The binder covers a surface of the ribonuclease P protein component that runs from a helix across neighbouring strands to the loops at their edges. This surface mixes hydrophobic side chains with polar ones, including several lysines.

Target sequence: MSLAPNIQQTLNNVAFNSALSGRFTPQDRLLTEHEYSYVFADPIKSADSCYTVLARRSQRTGPRLGVIVSKKNVARATARNRLKRIVRESFRQHKINLPAFDVVVICKKNSARKINKKLFEQLQNHWKFLHNHAQ

Starting nanobody sequence: QVQLQESGGGLVQAGGSLRLSCAASGSLSNVFLMGWYRQAPGKQRELVAAILSDGLKIYANSVKGRFTISRDNAANTVYLQMNSLKPEDTAVYYCNVWQYRNPKYIPDYWGQGTQVTVSS

The two are predicted to dock like this:
Amino acid sequence: MSLAPNIQQTLNNVAFNSALSGRFTPQDRLLTEHEYSYVFADPIKSADSCYTVLARRSQRTGPRLGVIVSKKNVARATARNRLKRIVRESFRQHKINLPAFDVVVICKKNSARKINKKLFEQLQNHWKFLHNHAQ
Amino acid sequence: QVQLQESGGGLVQAGGSLRLSCAASGSLSNVFLMGWYRQAPGKQRELVAAILSDGLKIYANSVKGRFTISRDNAANTVYLQMNSLKPEDTAVYYCNVWQYRNPKYIPDYWGQGTQVTVSS
Repeated sequence: MSLAPNIQQTLNNVAFNSALSGRFTPQDRLLTEHEYSYVFADPIKSADSCYTVLARRSQRTGPRLGVIVSKKNVARATARNRLKRIVRESFRQHKINLPAFDVVVICKKNSARKINKKLFEQLQNHWKFLHNHAQ
Repeated sequence: QVQLQESGGGLVQAGGSLRLSCAASGSLSNVFLMGWYRQAPGKQRELVAAILSDGLKIYANSVKGRFTISRDNAANTVYLQMNSLKPEDTAVYYCNVWQYRNPKYIPDYWGQGTQVTVSS
């Protein structure tokens, strides 16, 4: 009979490597409906003209991200992909300093009408909001 | 102020079905989310299902495949079709609505709840 794997050591190593590399990996993502429903059940909320950001303290060791961009709000697939890429890149740049929240970012219709610089600026304000609420 | 009224609860045998309705009244604009939560005795309130203004639906794992959330925008009403009910689904079911009051403020509103009891 094999010994149970050291799950805690494995999880710690993955979280450590992800934070130091600045990469956006599968461990950084919210993947399942259960993970999304966990956030929607009891989030703190931060919103502006382009984004609604929902966050709940994670049951894991590092911050994680889910991004929602609906066809109703942003009809073109290329535009939806651009918006997802911007959110993921902003998260990647900031995750070493983010508290361990499970975060859902919902892109509003107005986000498709903004240049990249403005979108990164608004996301940074949301990351600051989350940092302040970890204290 | 938004007021929410749930209806459709009751007693049903296991395997049965119920349809919950939640009618919203008052000034209802800029709705972000309408959803259903439930609370069983001695347990924390949990999300059952939610529908966002863009039509995206979110379900708890325990109800996926058995429950269906839907919304009638003209009637400002959200529904929960509950099929293949189990005793574990016994709870008070609450309607919840999140509304933008301004770009940065998203208060939520709760109904008074409707009892669902599933007998074995």

Numbering runs sequentially along each chain rather than following an antibody scheme. All structures are computed, and every effect comes from comparing predicted interfaces, not from measurement. Each design mutates the template, the best binder so far, and is judged against it.

## Design 1

Is changing phenylalanine 32 to arginine, aspartate 54 to asparagine and isoleucine 106 to phenylalanine neutral for binding?

Result: No, it is predicted to be very detrimental, and no reliable complex emerges. In the template, Phe32 rests on target Ile106, Asp54 hydrogen-bonds to target Ser70, and the binder's Ile106 lies against target Ala47 and Thr52. Added charge or bulk could disrupt these contacts, but no single mutation can be blamed.

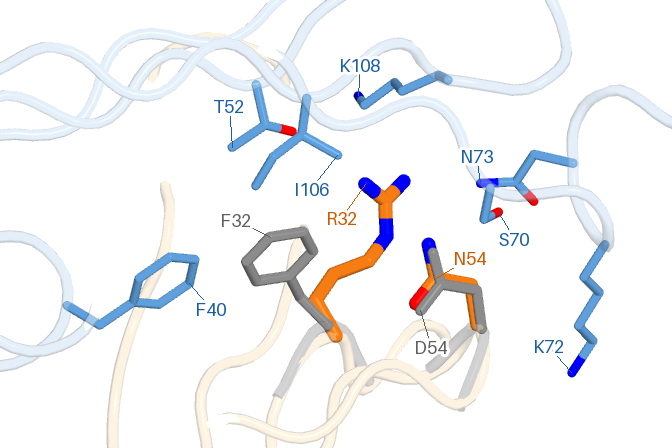
Aspartate 54 to asparagine and phenylalanine 32 to arginine, overlaid on the template's pose, with old side chains gray, new ones orange and target residues, including Ser70, Lys72 and Ile106, blue. Throughout, dashed lines are the polar contacts of just the one model drawn; the discussion ignores those that don't recur across predictions.

## Design 2

How does proline 103 to aspartate change affinity for the target?

Result: It probably raises it, and this becomes the template. In CDR3, Pro103 only grazes the target. Asp103 settles against target Asp48 and Ser49 and forms a backbone-to-backbone hydrogen bond with Asp48. Proline lacks an amide hydrogen and restricts the chain, so the gain may owe more to the freed backbone than to the charge.

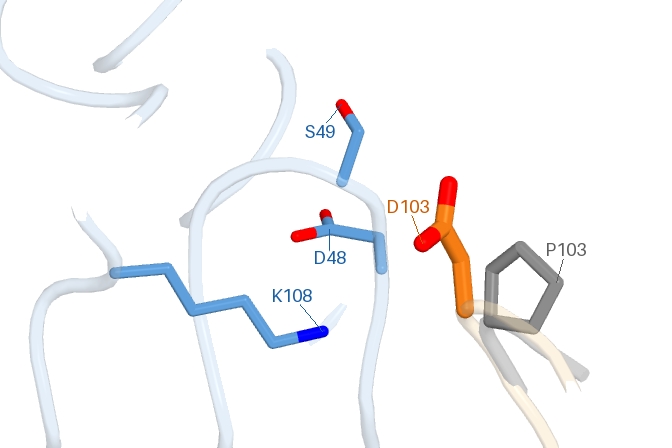
Proline 103 to aspartate, with target Asp48, Ser49 and Lys108.

## Design 3

Do isoleucine 58 to threonine, tyrosine 59 to threonine and tryptophan 98 to glutamine improve binding?

Result: No, predicted binding is far worse, with no dependable placement. Trp98 in CDR3 normally spans target Phe40, Pro43, Lys45 and Leu54. In CDR2, Ile58 covers target Ser37 and Phe40, while Tyr59 makes a backbone hydrogen bond to target Glu33. Smaller, polar replacements plausibly leave the hydrophobic patch poorly covered.

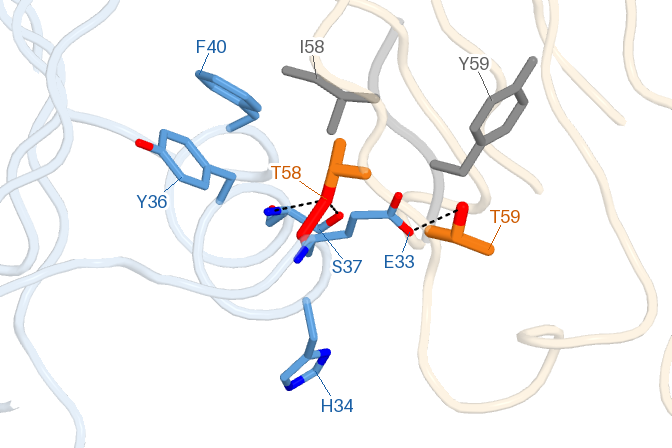
Isoleucine 58 and tyrosine 59 to threonine, with target Glu33, Ser37 and Phe40.

## Design 4

Are phenylalanine 32 to leucine and glutamine 99 to lysine neutral together?

Result: No, they are predicted to be beneficial, and both enter the template. In CDR1, Leu32 only brushes target Thr52 and Ile106, whereas Phe32 leans on target Phe40 and Ile106. Position 99 has no lasting contact either way. Elsewhere, binder Asp108 gains a salt bridge to target Lys45, so the benefit may be indirect.

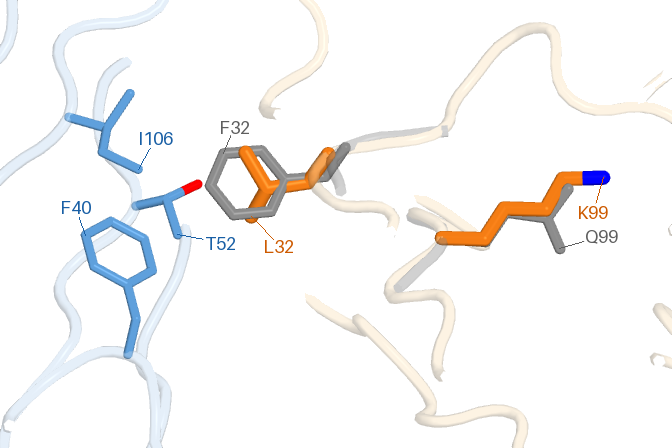
Phenylalanine 32 to leucine and glutamine 99 to lysine, with target Phe40, Thr52 and Ile106.

## Design 5

What do serine 53 to lysine and leucine 56 to proline do to affinity?

Result: They probably leave it about unchanged, and are not kept. Neither new residue holds a contact, so Ser53's backbone hydrogen bond to target Lys72 and Leu56's light touch on target Ile68 disappear. Binder Asp54 stops packing against target Ser70, but binder Leu52 reaches target Ile106, perhaps compensating.

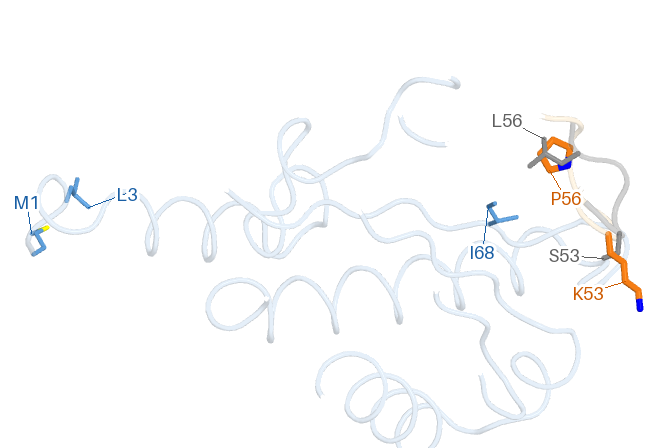
Serine 53 to lysine and leucine 56 to proline, with target Met1, Leu3 and Ile68.

## Design 6

Does the binder hold on better with tyrosine 100 to methionine and aspartate 108 to leucine?

Result: No, it is expected to bind far worse, and its position becomes uncertain. Tyr100 hydrogen-bonds to target Thr52 and lies along target Lys108, while binder Asp108 pairs with target Lys45. The replacements have neither the hydroxyl nor the charge for those bonds, and either loss could matter.

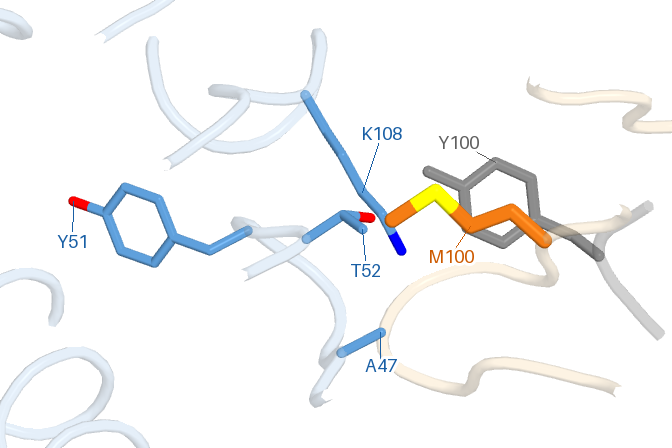
Tyrosine 100 to methionine, overlaid on the template's pose, with target Thr52 and Lys108.

## Design 7

Is it neutral to change leucine 56 to phenylalanine and tryptophan 98 to tyrosine?

Result: No, the predicted harm is large, with no convincing complex. Tyrosine is aromatic but may be too small to replace Trp98 across target Phe40, Pro43, Lys45 and Leu54. The bulkier Phe56, near target Ile68, could also contribute.

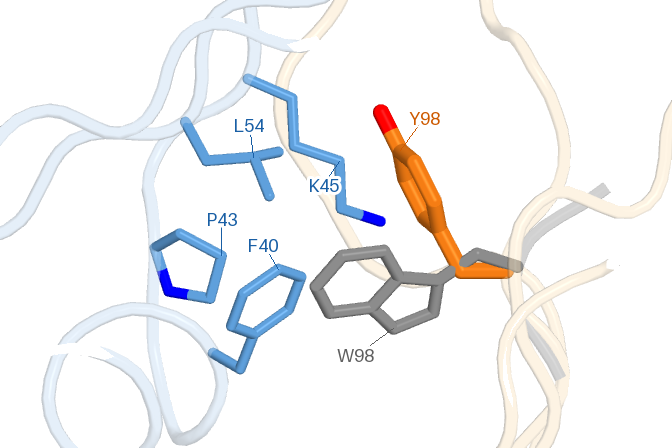
Tryptophan 98 to tyrosine, overlaid on the template's pose, with target Phe40, Pro43, Lys45 and Leu54.

## Design 8

How is affinity affected by leucine 32 to asparagine and tyrosine 100 to methionine?

Result: It probably falls sharply, and the binder docks differently. Asn32 hydrogen-bonds to target Thr52 and Lys108, Tyr100's former partners, while Met100 merely skims target Ala47, Asp48 and Lys108. Both designs with Met100 fare badly, suggesting that the tyrosine helps anchor CDR3, although neither isolates it.

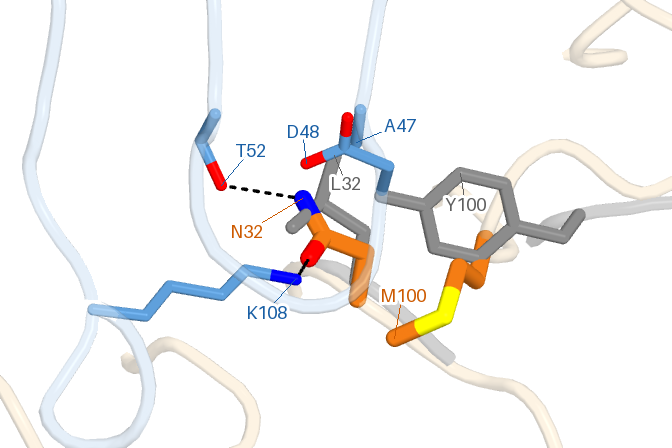
Tyrosine 100 to methionine and leucine 32 to asparagine, with the old binder overlaid on the new pose, near target Ala47, Asp48, Thr52 and Lys108.

## Design 9

Do leucine 56 to isoleucine and lysine 57 to isoleucine strengthen binding?

Result: No, predicted binding stays about the same, as does the template. Both positions remain peripheral, with Ile56 grazing target Ile68 and Ser70, and Ile57 grazing target Glu33. Backbone hydrogen bonds from binder Ser53 to target Lys72 and binder Asp103 to target Lys108 vanish without evident cost.

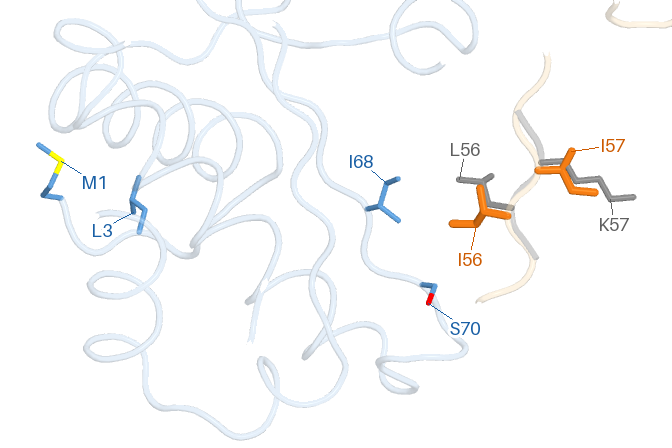
Leucine 56 and lysine 57 to isoleucine, with target Ile68 and Ser70.

## Design 10

Are tryptophan 98 to leucine and aspartate 103 to arginine neutral changes?

Result: No, they are predicted to be highly detrimental, leaving no trustworthy pose. Leucine offers much less surface than Trp98 to the patch around target Phe40. Arg103 also puts a positive charge where Asp103 sits beside target Lys108. Each Trp98 replacement so far accompanies a large loss, though always alongside other mutations.

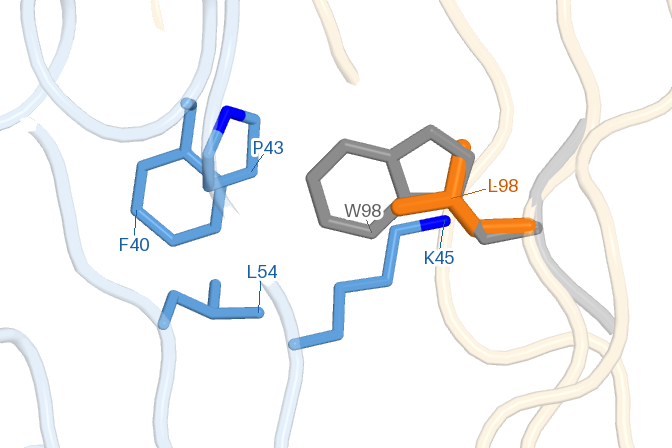
Tryptophan 98 to leucine, overlaid on the template's pose, with target Phe40, Pro43, Lys45 and Leu54.

## Design 11

How do aspartate 54 to tryptophan and isoleucine 106 to tyrosine alter affinity?

Result: They probably lower it greatly, and the binder finds no clear position. Large rings replace Asp54, beside target Ser70 and Lys72, and binder Ile106, against target Ala47. Crowding is plausible at either site. As in design 1, both positions change together, so their effects cannot be separated.

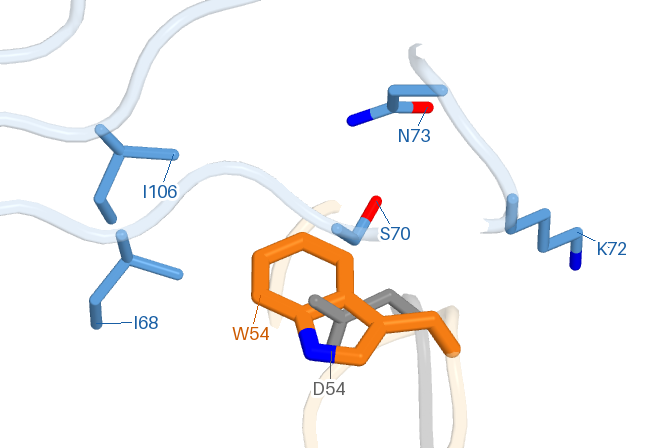
Aspartate 54 to tryptophan, with target Ser70, Lys72 and Asn73.

## Design 12

Is binding better with aspartate 54 to glycine, asparagine 102 to glycine and lysine 104 to arginine?

Result: No, it is predicted to be worse. Gly54 gives up the hydrogen bond to target Ser70, and position 102 stays out of steady contact. Arg104 engages far more than Lys104, hydrogen-bonding to target Ser46, Ala47 and His126 and meeting target Phe129. However, binder Tyr100 loses target Thr52 and Lys108, and binder Arg71 approaches the like-charged target Lys72. These costs may outweigh the new contacts.

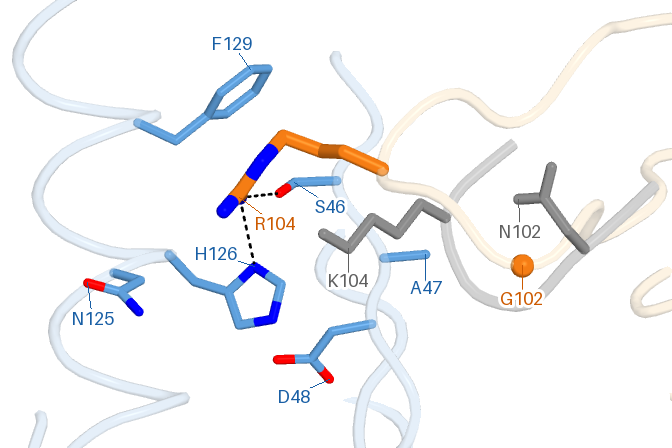
Lysine 104 to arginine and asparagine 102 to glycine, with target Ser46, Ala47, His126 and Phe129.

## Design 13

Are serine 53 to tryptophan, isoleucine 58 to asparagine and lysine 104 to phenylalanine neutral overall?

Result: Yes, roughly neutral in the prediction, and they are not adopted. Trp53 spreads over target Ile68, Ser70, Asn73 and Ile106. Asn58 still covers target Ser37 and Phe40 while adding hydrogen bonds to Glu33 and Ser37. Phe104 rests on target Asp48, and binder Asp54 slips off target Lys72. The contacts do not explain why this fuller interface brings no gain.

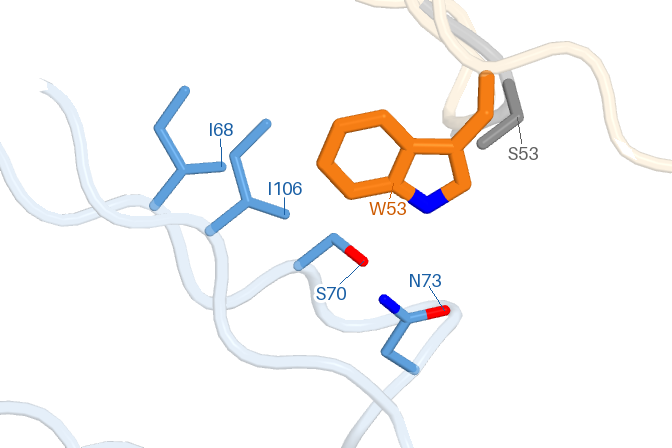
Serine 53 to tryptophan, with target Ile68, Ser70, Asn73 and Ile106.

## Design 14

What happens to affinity with leucine 33 to alanine, tyrosine 59 to glycine and aspartate 103 to serine?

Result: It probably drops steeply, with no credible binding mode. Alanine is likely too short to replace Leu33 against target Phe40. Gly59 may loosen the backbone that bonds to target Glu33, and Ser103 may fit differently against target Asp48 and Ser49.

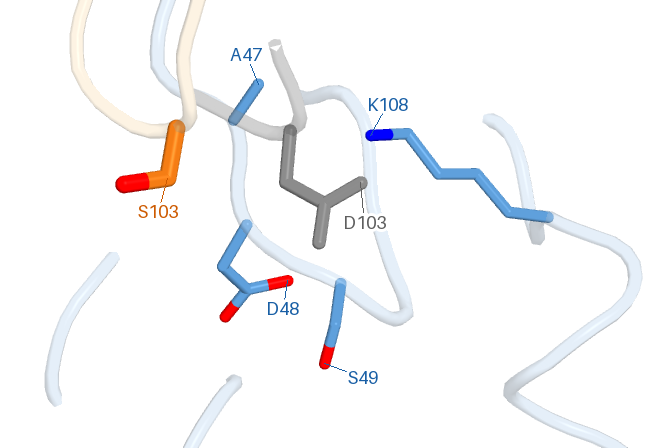
Aspartate 103 to serine, overlaid on the template's pose, with target Asp48, Ser49 and Lys108.

## Design 15

Do aspartate 54 to glycine, lysine 104 to arginine and proline 107 to glutamate improve binding?

Result: Yes, predicted binding goes up, and all three are kept. Gly54 and Arg104 only brush target Ser70 and Ala47, respectively, and position 107 has no lasting contact before or after. Binder Leu56 closes on target Ile68, while backbone hydrogen bonds to target Lys72 and Lys45 are lost.

Design 12 shares Gly54 and Arg104, so the difference lies in adding Glu107, retaining Asn102, or both. Here binder Tyr100 keeps its partners, which may help, but the contacts do not fully explain the improvement.

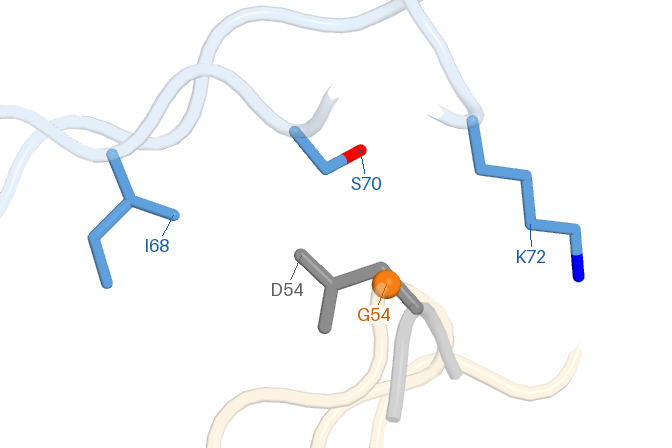
Aspartate 54 to glycine, with target Ile68, Ser70 and Lys72.

## What this target wants

Design 15 is the best overall, with a confidently modelled interface and far better predicted binding than the start. It carries Leu32, Gly54, Lys99, Asp103, Arg104 and Glu107.

Final sequence: QVQLQESGGGLVQAGGSLRLSCAASGSLSNVLLMGWYRQAPGKQRELVAAILSGGLKIYANSVKGRFTISRDNAANTVYLQMNSLKPEDTAVYYCNVWKYRNDRYIEDYWGQGTQVTVSS

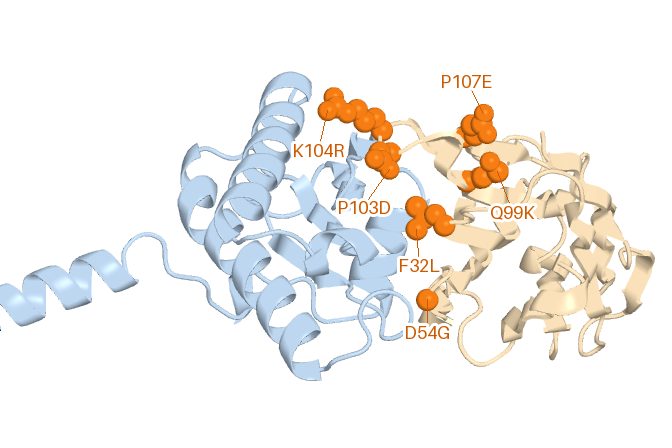
The final complex, with the target pale blue, the binder pale orange and side chains that differ from the start as orange spheres.

The predictions favor hydrophobic cover around target Phe40, supplied by the binder's broad Trp98 ring with Leu33, Leu52 and Ile58, although asparagine at 58 is tolerated in one combination. The binder's framework holds the target helix through Tyr37, Leu47, Asn61 and a salt bridge from Lys64 to target Glu33.

In CDR3, they favor tyrosine at 100 to bond with target Thr52, aspartate rather than proline at 103 to meet the target's Asp48 backbone, isoleucine at 106 against target Ala47, and an acidic side chain at 108 facing target Lys45.

Binder positions 53, 56 and 57 appear more forgiving, and 54 can do without a side chain. On evidence from combined mutations, the predictions argue against shrinking binder Trp98 or Leu33, replacing Tyr100 or Tyr59, or putting an aromatic ring at binder position 106. Extra contacts at the rim are not enough by themselves, especially if Tyr100 loses its hold.